Designing a minibinder against a DUF6883 domain

A lysine on one of the target's helices marks this site, holding a positive charge amid proline, glycine and aromatic side chains. The target is a DUF6883 domain-containing protein from Solirubrobacterales, and the binder has 71 residues.

Target sequence: MSWPPIVGDRLPRAAEAFGITEKLVTYSLNIDHPDGGPKAKGFEQILGITLADVDHLAKTLCREVLDAVITNVRDNAPFGFVCGVRLPVTGLRERSDRVIVIQTAWHLEHADDRPRLVTAYISG

Starting binder: MEKPKLLKYFYDKQDELHIFEIEYKGEIWYVWVNENGQLLIFSAGDPYDVTFDSDIEDVKQVIKLVKEVLN

Folding the sequences together gives this model.
Amino acid sequence: MSWPPIVGDRLPRAAEAFGITEKLVTYSLNIDHPDGGPKAKGFEQILGITLADVDHLAKTLCREVLDAVITNVRDNAPFGFVCGVRLPVTGLRERSDRVIVIQTAWHLEHADDRPRLVTAYISG
Amino acid sequence: MEKPKLLKYFYDKQDELHIFEIEYKGEIWYVWVNENGQLLIFSAGDPYDVTFDSDIEDVKQVIKLVKEVLN
Repeated sequence: MSWPPIVGDRLPRAAEAFGITEKLVTYSLNIDHPDGGPKAKGFEQILGITLADVDHLAKTLCREVLDAVITNVRDNAPFGFVCGVRLPVTGLRERSDRVIVIQTAWHLEHADDRPRLVTAYISG
Repeated sequence: MEKPKLLKYFYDKQDELHIFEIEYKGEIWYVWVNENGQLLIFSAGDPYDVTFDSDIEDVKQVIKLVKEVLN
């Protein structure tokens, strides 16, 4: 994969993506986080996914990111790039008949780095 | 006639989202608007009333307030 990352390419080193469970616990599924709380409410109300389901959501993101295509790239100089990737997620329990697209963002600080999850939220 | 009331608004710089919490008809409505003007709307009082671009009159009233704030 050449540097910088390019819209239309796959996420570099997607199989080695990291920081997923940590970001989900501390931010995206954390109802009490000042910026992440609304996103946690979205996961709960739209997909029935809460902090108790974090291992399920992390596993889903790890699987889905392998084949995902970069849809946007933000220059984060001098700290590399943040790549947007849209991933399908199926809801749980009463929401198991829903599949919705999750916007995710992945930080690549240097060429050949593993992508680190920066954010995940339900999108339109 | 009850009008939507803005409870909270902030701009999430990380994700480039306008985030609203709006009280209307006894419910809390959550509205996220991206920089392209696309909306995600949902309400805590109806777990299946998750949509984008609804024809529902109550949803239209909530969106009206959102548009007034973003003007």

That lysine, target K39, pairs with binder D12 and D15, while the binder's sheet covers the target helix around P38 and G42. All structures and binding outcomes here are computed, not measured. Each mutant is built on the best design so far, called the reference, and compared with it.

Mutant 1. W32Y changes a tryptophan in binder strand 3 that rests against target P38, K39, G42, Y121 and I122. In the prediction, this looks like a large step backward. No reliable binding pose emerges, so any explanation is tentative, but a hydroxyl may be unwelcome on this largely nonpolar patch.

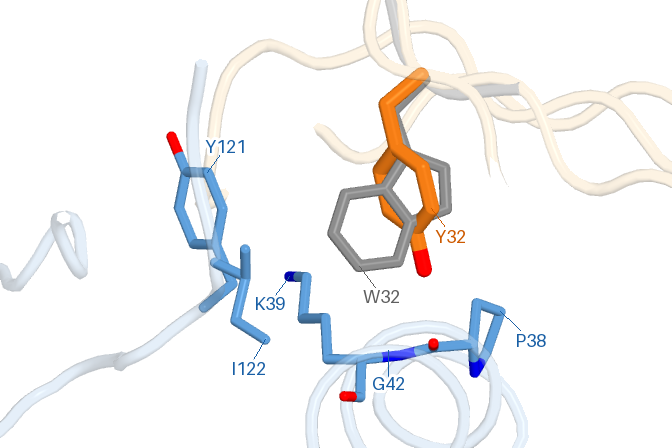
W32Y, overlaid on the earlier pose near target P38, K39, G42, Y121 and I122, with the old side chain gray, the new one orange and target residues blue. Dashes in these pictures mark polar contacts in a single prediction; the discussion ignores those that don't recur across predictions.

Mutant 2. F42A and S43H alter binder strand 4, where F42 covers target K41, G42, Q45 and I46, and S43 grazes Q45. If tested, the pair is expected to come out behind the reference. The model cannot place this mutant with confidence. Losing the broad ring is a plausible cause, though the histidine may contribute.

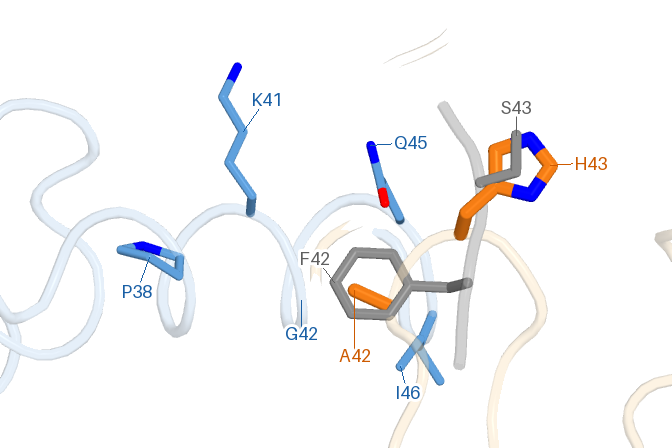
F42A and S43H beside target P38, K41, G42, Q45 and I46.

Mutant 3. W32F returns to the tryptophan lying across target P38, K39, G42, Y121 and I122. This change should make predicted binding much tighter. Phenylalanine keeps only P38 and K39, but binder Y30 gains target P38 and binder L40 gains target S123. A smaller ring with no polar group may let its neighbors settle closer. W32F enters the reference.

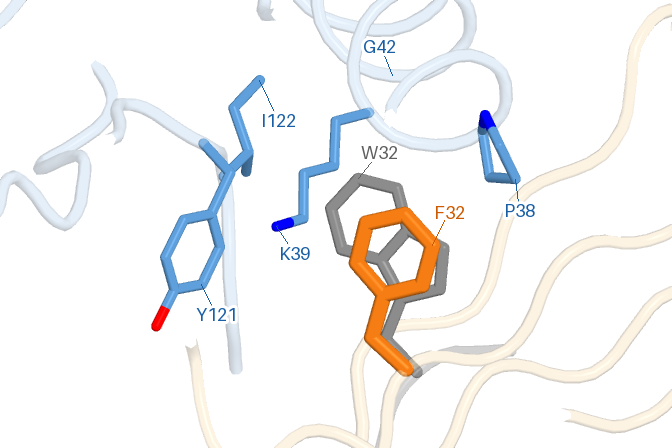
W32F among target P38, K39, G42, Y121 and I122.

Mutant 4. L17D replaces a strand 2 leucine touching target Y121, and N34Y replaces a strand 3 asparagine that brushes target S123 and G124. Relative to the reference, the pair is predicted to make a far poorer binder. Yet D17 forms a salt bridge with target K39, and Y34 meets target Y121 and S123 and hydrogen-bonds to the I122 backbone. Binder Q14 loses its backbone bond to target R74. Burying a charge where leucine sat may cost more than these gains repay, but neither change is isolated.

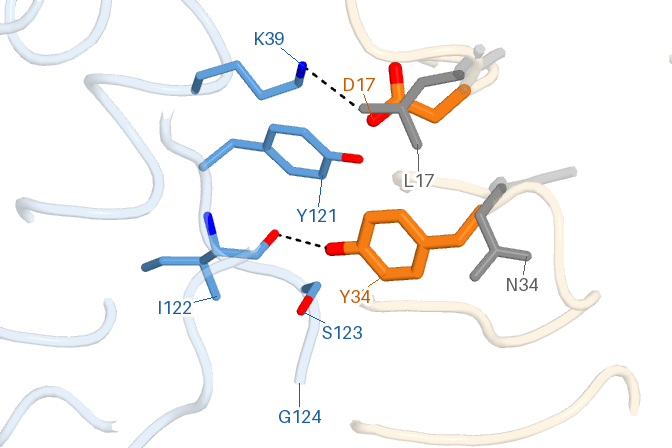
L17D and N34Y with target K39, Y121, I122, S123 and G124.

Mutant 5. D12E lengthens the strand 1 acid that hydrogen-bonds to target Y27 and pairs with K39. Per the model, it probably impairs recognition severely. No dependable pose is found. Since the charge is unchanged, the extra methylene likely carries the carboxylate out of position.

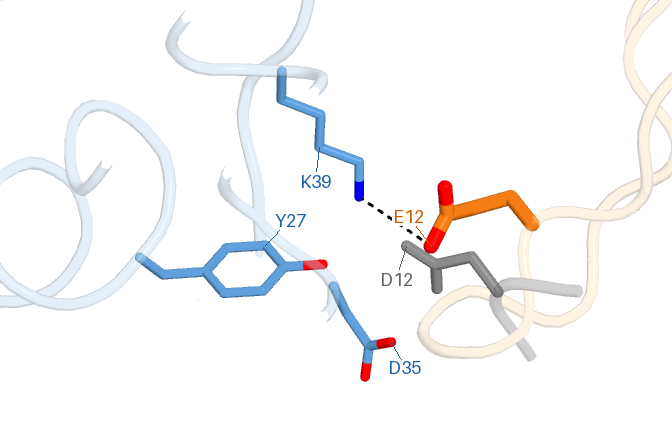
D12E near target Y27, D35 and K39.

Mutant 6. L17F puts a ring in place of the leucine against target Y121. Its computed effect is to weaken binding. F17 touches both Y121 and K39, while binder D12 loses its hydrogen bond to target Y27. The added bulk may disturb the polar network around the lysine.

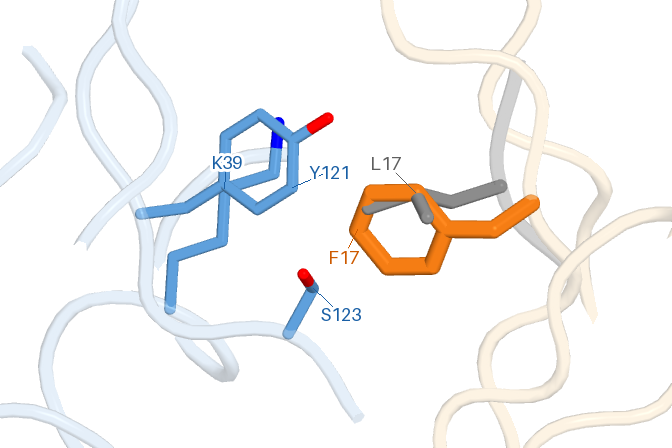
L17F alongside target K39, Y121 and S123.

Mutant 7. A44G changes a loop alanine that now only skims target Q45, and D46E changes a strand 5 acid with no lasting target contact. Together they look like an improvement in the model. The backbones of binder G44 and G45 hydrogen-bond to target Q45 and R98, respectively, and binder E46 lightly touches R98. Binder P47 gains target I46, though L40 loses it and Q14 loses its bond to target R74. A more flexible turn may fit better, but the credit cannot be divided. Both changes join the reference.

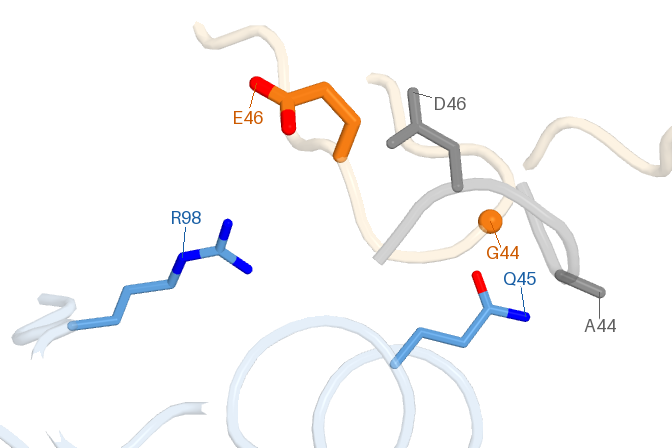
A44G and D46E with target Q45 and R98.

Mutant 8. F42M exchanges the ring covering target K41, G42, Q45 and I46 for a flexible chain. In a test, it would be expected to trail the reference. Methionine retains only I46, and binder G44 and G45 lose their backbone bonds to target Q45, despite gains elsewhere. A flat ring probably suits the opening that a glycine leaves on a helix.

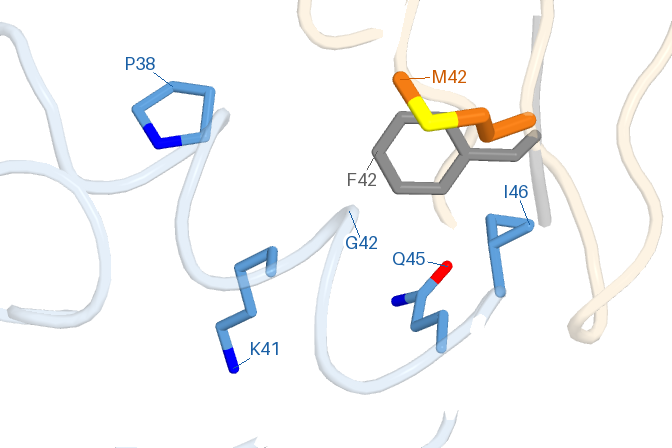
F42M against target P38, K41, G42, Q45 and I46.

Mutant 9. F42I puts a branched side chain on the same patch of target K41, G42, Q45 and I46. This substitution should make modelled binding weaker. Isoleucine reaches Q45 and I46 but misses K41 and G42. Binder E46 gains a salt bridge with target R98, while G44 loses its bond to target Q45. Hydrophobicity without the ring's reach appears insufficient.

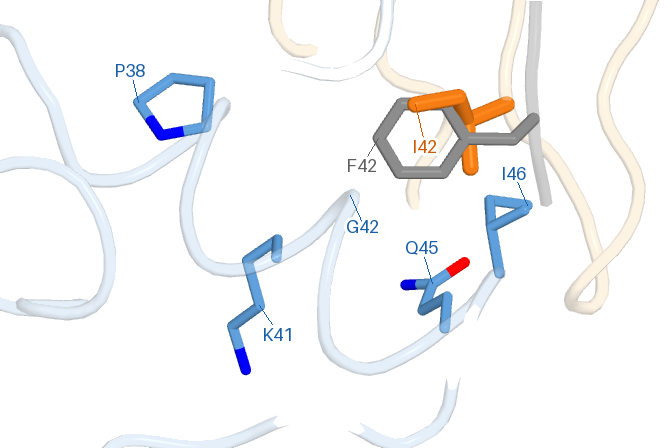
F42I facing target P38, K41, G42, Q45 and I46.

Mutant 10. F32Y adds a hydroxyl to the binder ring on target P38 and K39. Compared with the reference, the result is predicted to be a much poorer binder. Tyrosine keeps both contacts and even hydrogen-bonds to the backbone of those residues. As in mutant 1, the hydroxyl seems the liability, perhaps because these bonds do not repay its removal from water.

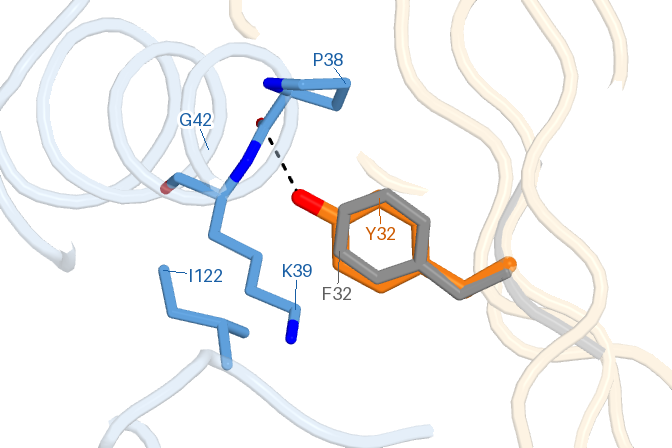
F32Y next to target P38, K39, G42 and I122.

Mutant 11. I19L and E21R alter binder strand 2, where I19 sits on target P38 and E21 just reaches it. According to the model, the pair probably does serious harm to recognition. L19 only grazes target D35 and K39, R21 finds no stable partner, and binder F10 also leaves P38. Uncovering the proline may explain the loss, although added positive charge near the target's lysines could matter too.

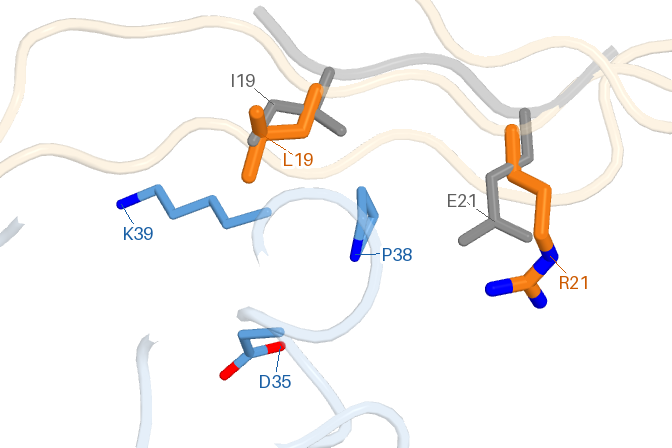
I19L and E21R around target D35, P38 and K39.

Mutant 12. P47Y replaces a strand 5 proline that contacts target I46. Its predicted effect is to strengthen binding. Tyrosine keeps I46 and extends to target R98 and I100, and binder L40 regains I46. The larger covered surface probably outweighs the lost bond between binder G45 and target Q45. P47Y is carried forward.

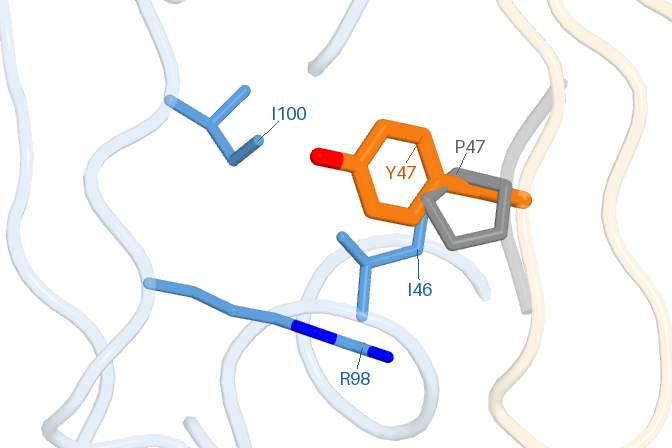
P47Y with target I46, R98 and I100.

Mutant 13. E46K reverses the charge of the binder residue that lightly touches target R98. In the calculation, it looks like a wash. The lysine makes no persistent contact, suggesting that this side chain contributes little. The reference keeps E46.

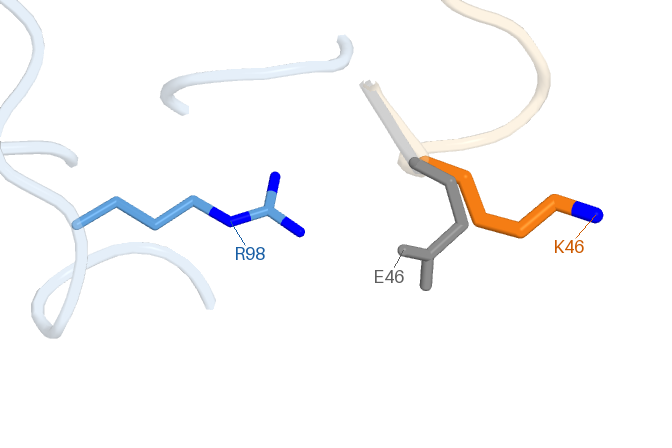
E46K near target R98.

Mutant 14. Q14F changes a loop glutamine on target V118, and Y47Q changes the tyrosine on target I46, R98 and I100. If tested, this mutant is predicted to fall behind the reference. F14 spreads over target R74, V82, A105, V118 and T119, but Q47 holds only I46, and binder F10 and L40 lose target P38 and I46, respectively. Removing the tyrosine may mask a useful change at position 14, which is not tried alone.

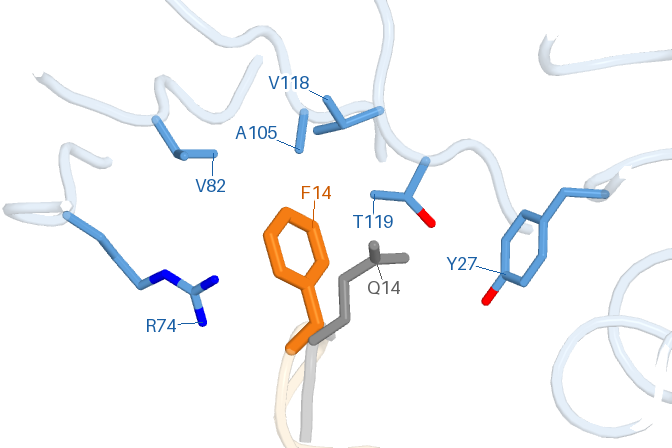
Q14F among target Y27, R74, V82, A105, V118 and T119.

Mutant 15. F10K replaces a strand 1 ring on target D35 and P38, and L40R replaces a strand 4 leucine on target I46, I122 and S123. Adding both should loosen predicted binding. K10 forms a salt bridge with D35 and R40 bonds to the S123 backbone, but these side chains give up P38, I46 and I122. Exposed polar contacts probably make a poor trade for nonpolar packing, though either change could dominate.

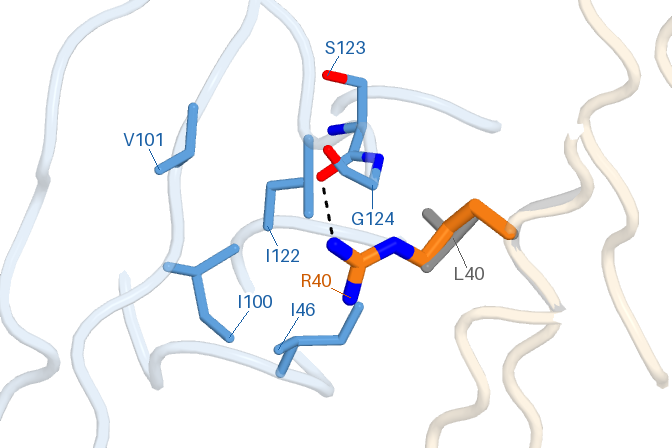
L40R beside target I46, I100, V101, I122, S123 and G124.

Mutant 16. D12N neutralizes the binder acid linked to target Y27 and K39. Against the reference, it yields a poorer binder in the model. Asparagine keeps the Y27 hydrogen bond but loses the salt bridge. Binder D15 also loses its bond to target T119, and F10 slips off target P38. Taken with D12E, this suggests that both charge and length matter.

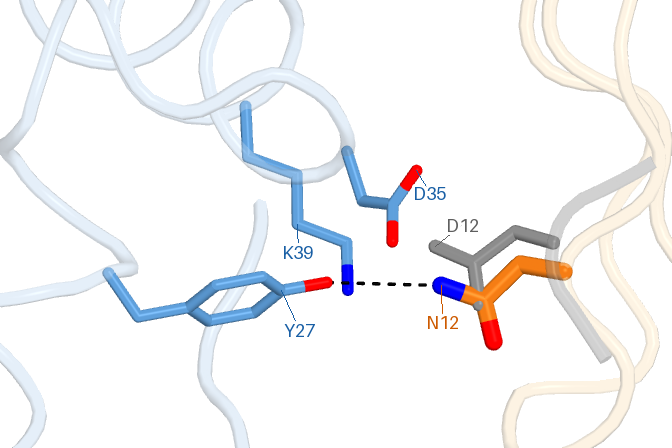
D12N by target Y27, D35 and K39.

The best design is mutant 12, which carries W32F, A44G, D46E and P47Y. It is predicted to bind far better than the starting binder, with a confidently modelled interface.

Final binder: MEKPKLLKYFYDKQDELHIFEIEYKGEIWYVFVNENGQLLIFSGGEYYDVTFDSDIEDVKQVIKLVKEVLN

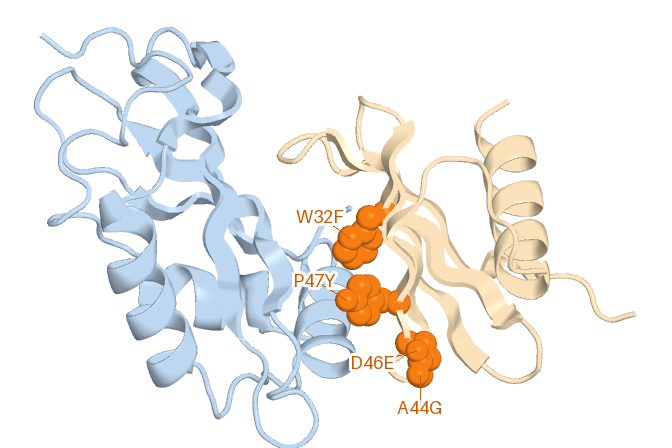
The final complex, with the target pale blue, the binder pale orange and side chains that differ from the start as orange spheres.

The predictions favor a binder that meets target K39 with short acids and covers the surrounding surface with well-fitted nonpolar groups. Binder position 12 prefers aspartate, alongside D15, which stays in place throughout. Position 32 prefers phenylalanine over target P38 and K39, position 42 a phenylalanine across target K41, G42, Q45 and I46, and position 47 a tyrosine reaching target R98 and I100. Leucine at 17 suits target Y121. Evidence from paired changes also supports keeping F10, I19 and L40 and placing glycine at 44, while position 46 tolerates either charge.

The predictions disfavor a hydroxyl on the ring at 32, a longer or neutral residue at 12, a ring at 17 and aliphatic replacements at 42. Mutants that trade nonpolar packing for new salt bridges also fare worse, so an added contact is worth judging by what it displaces.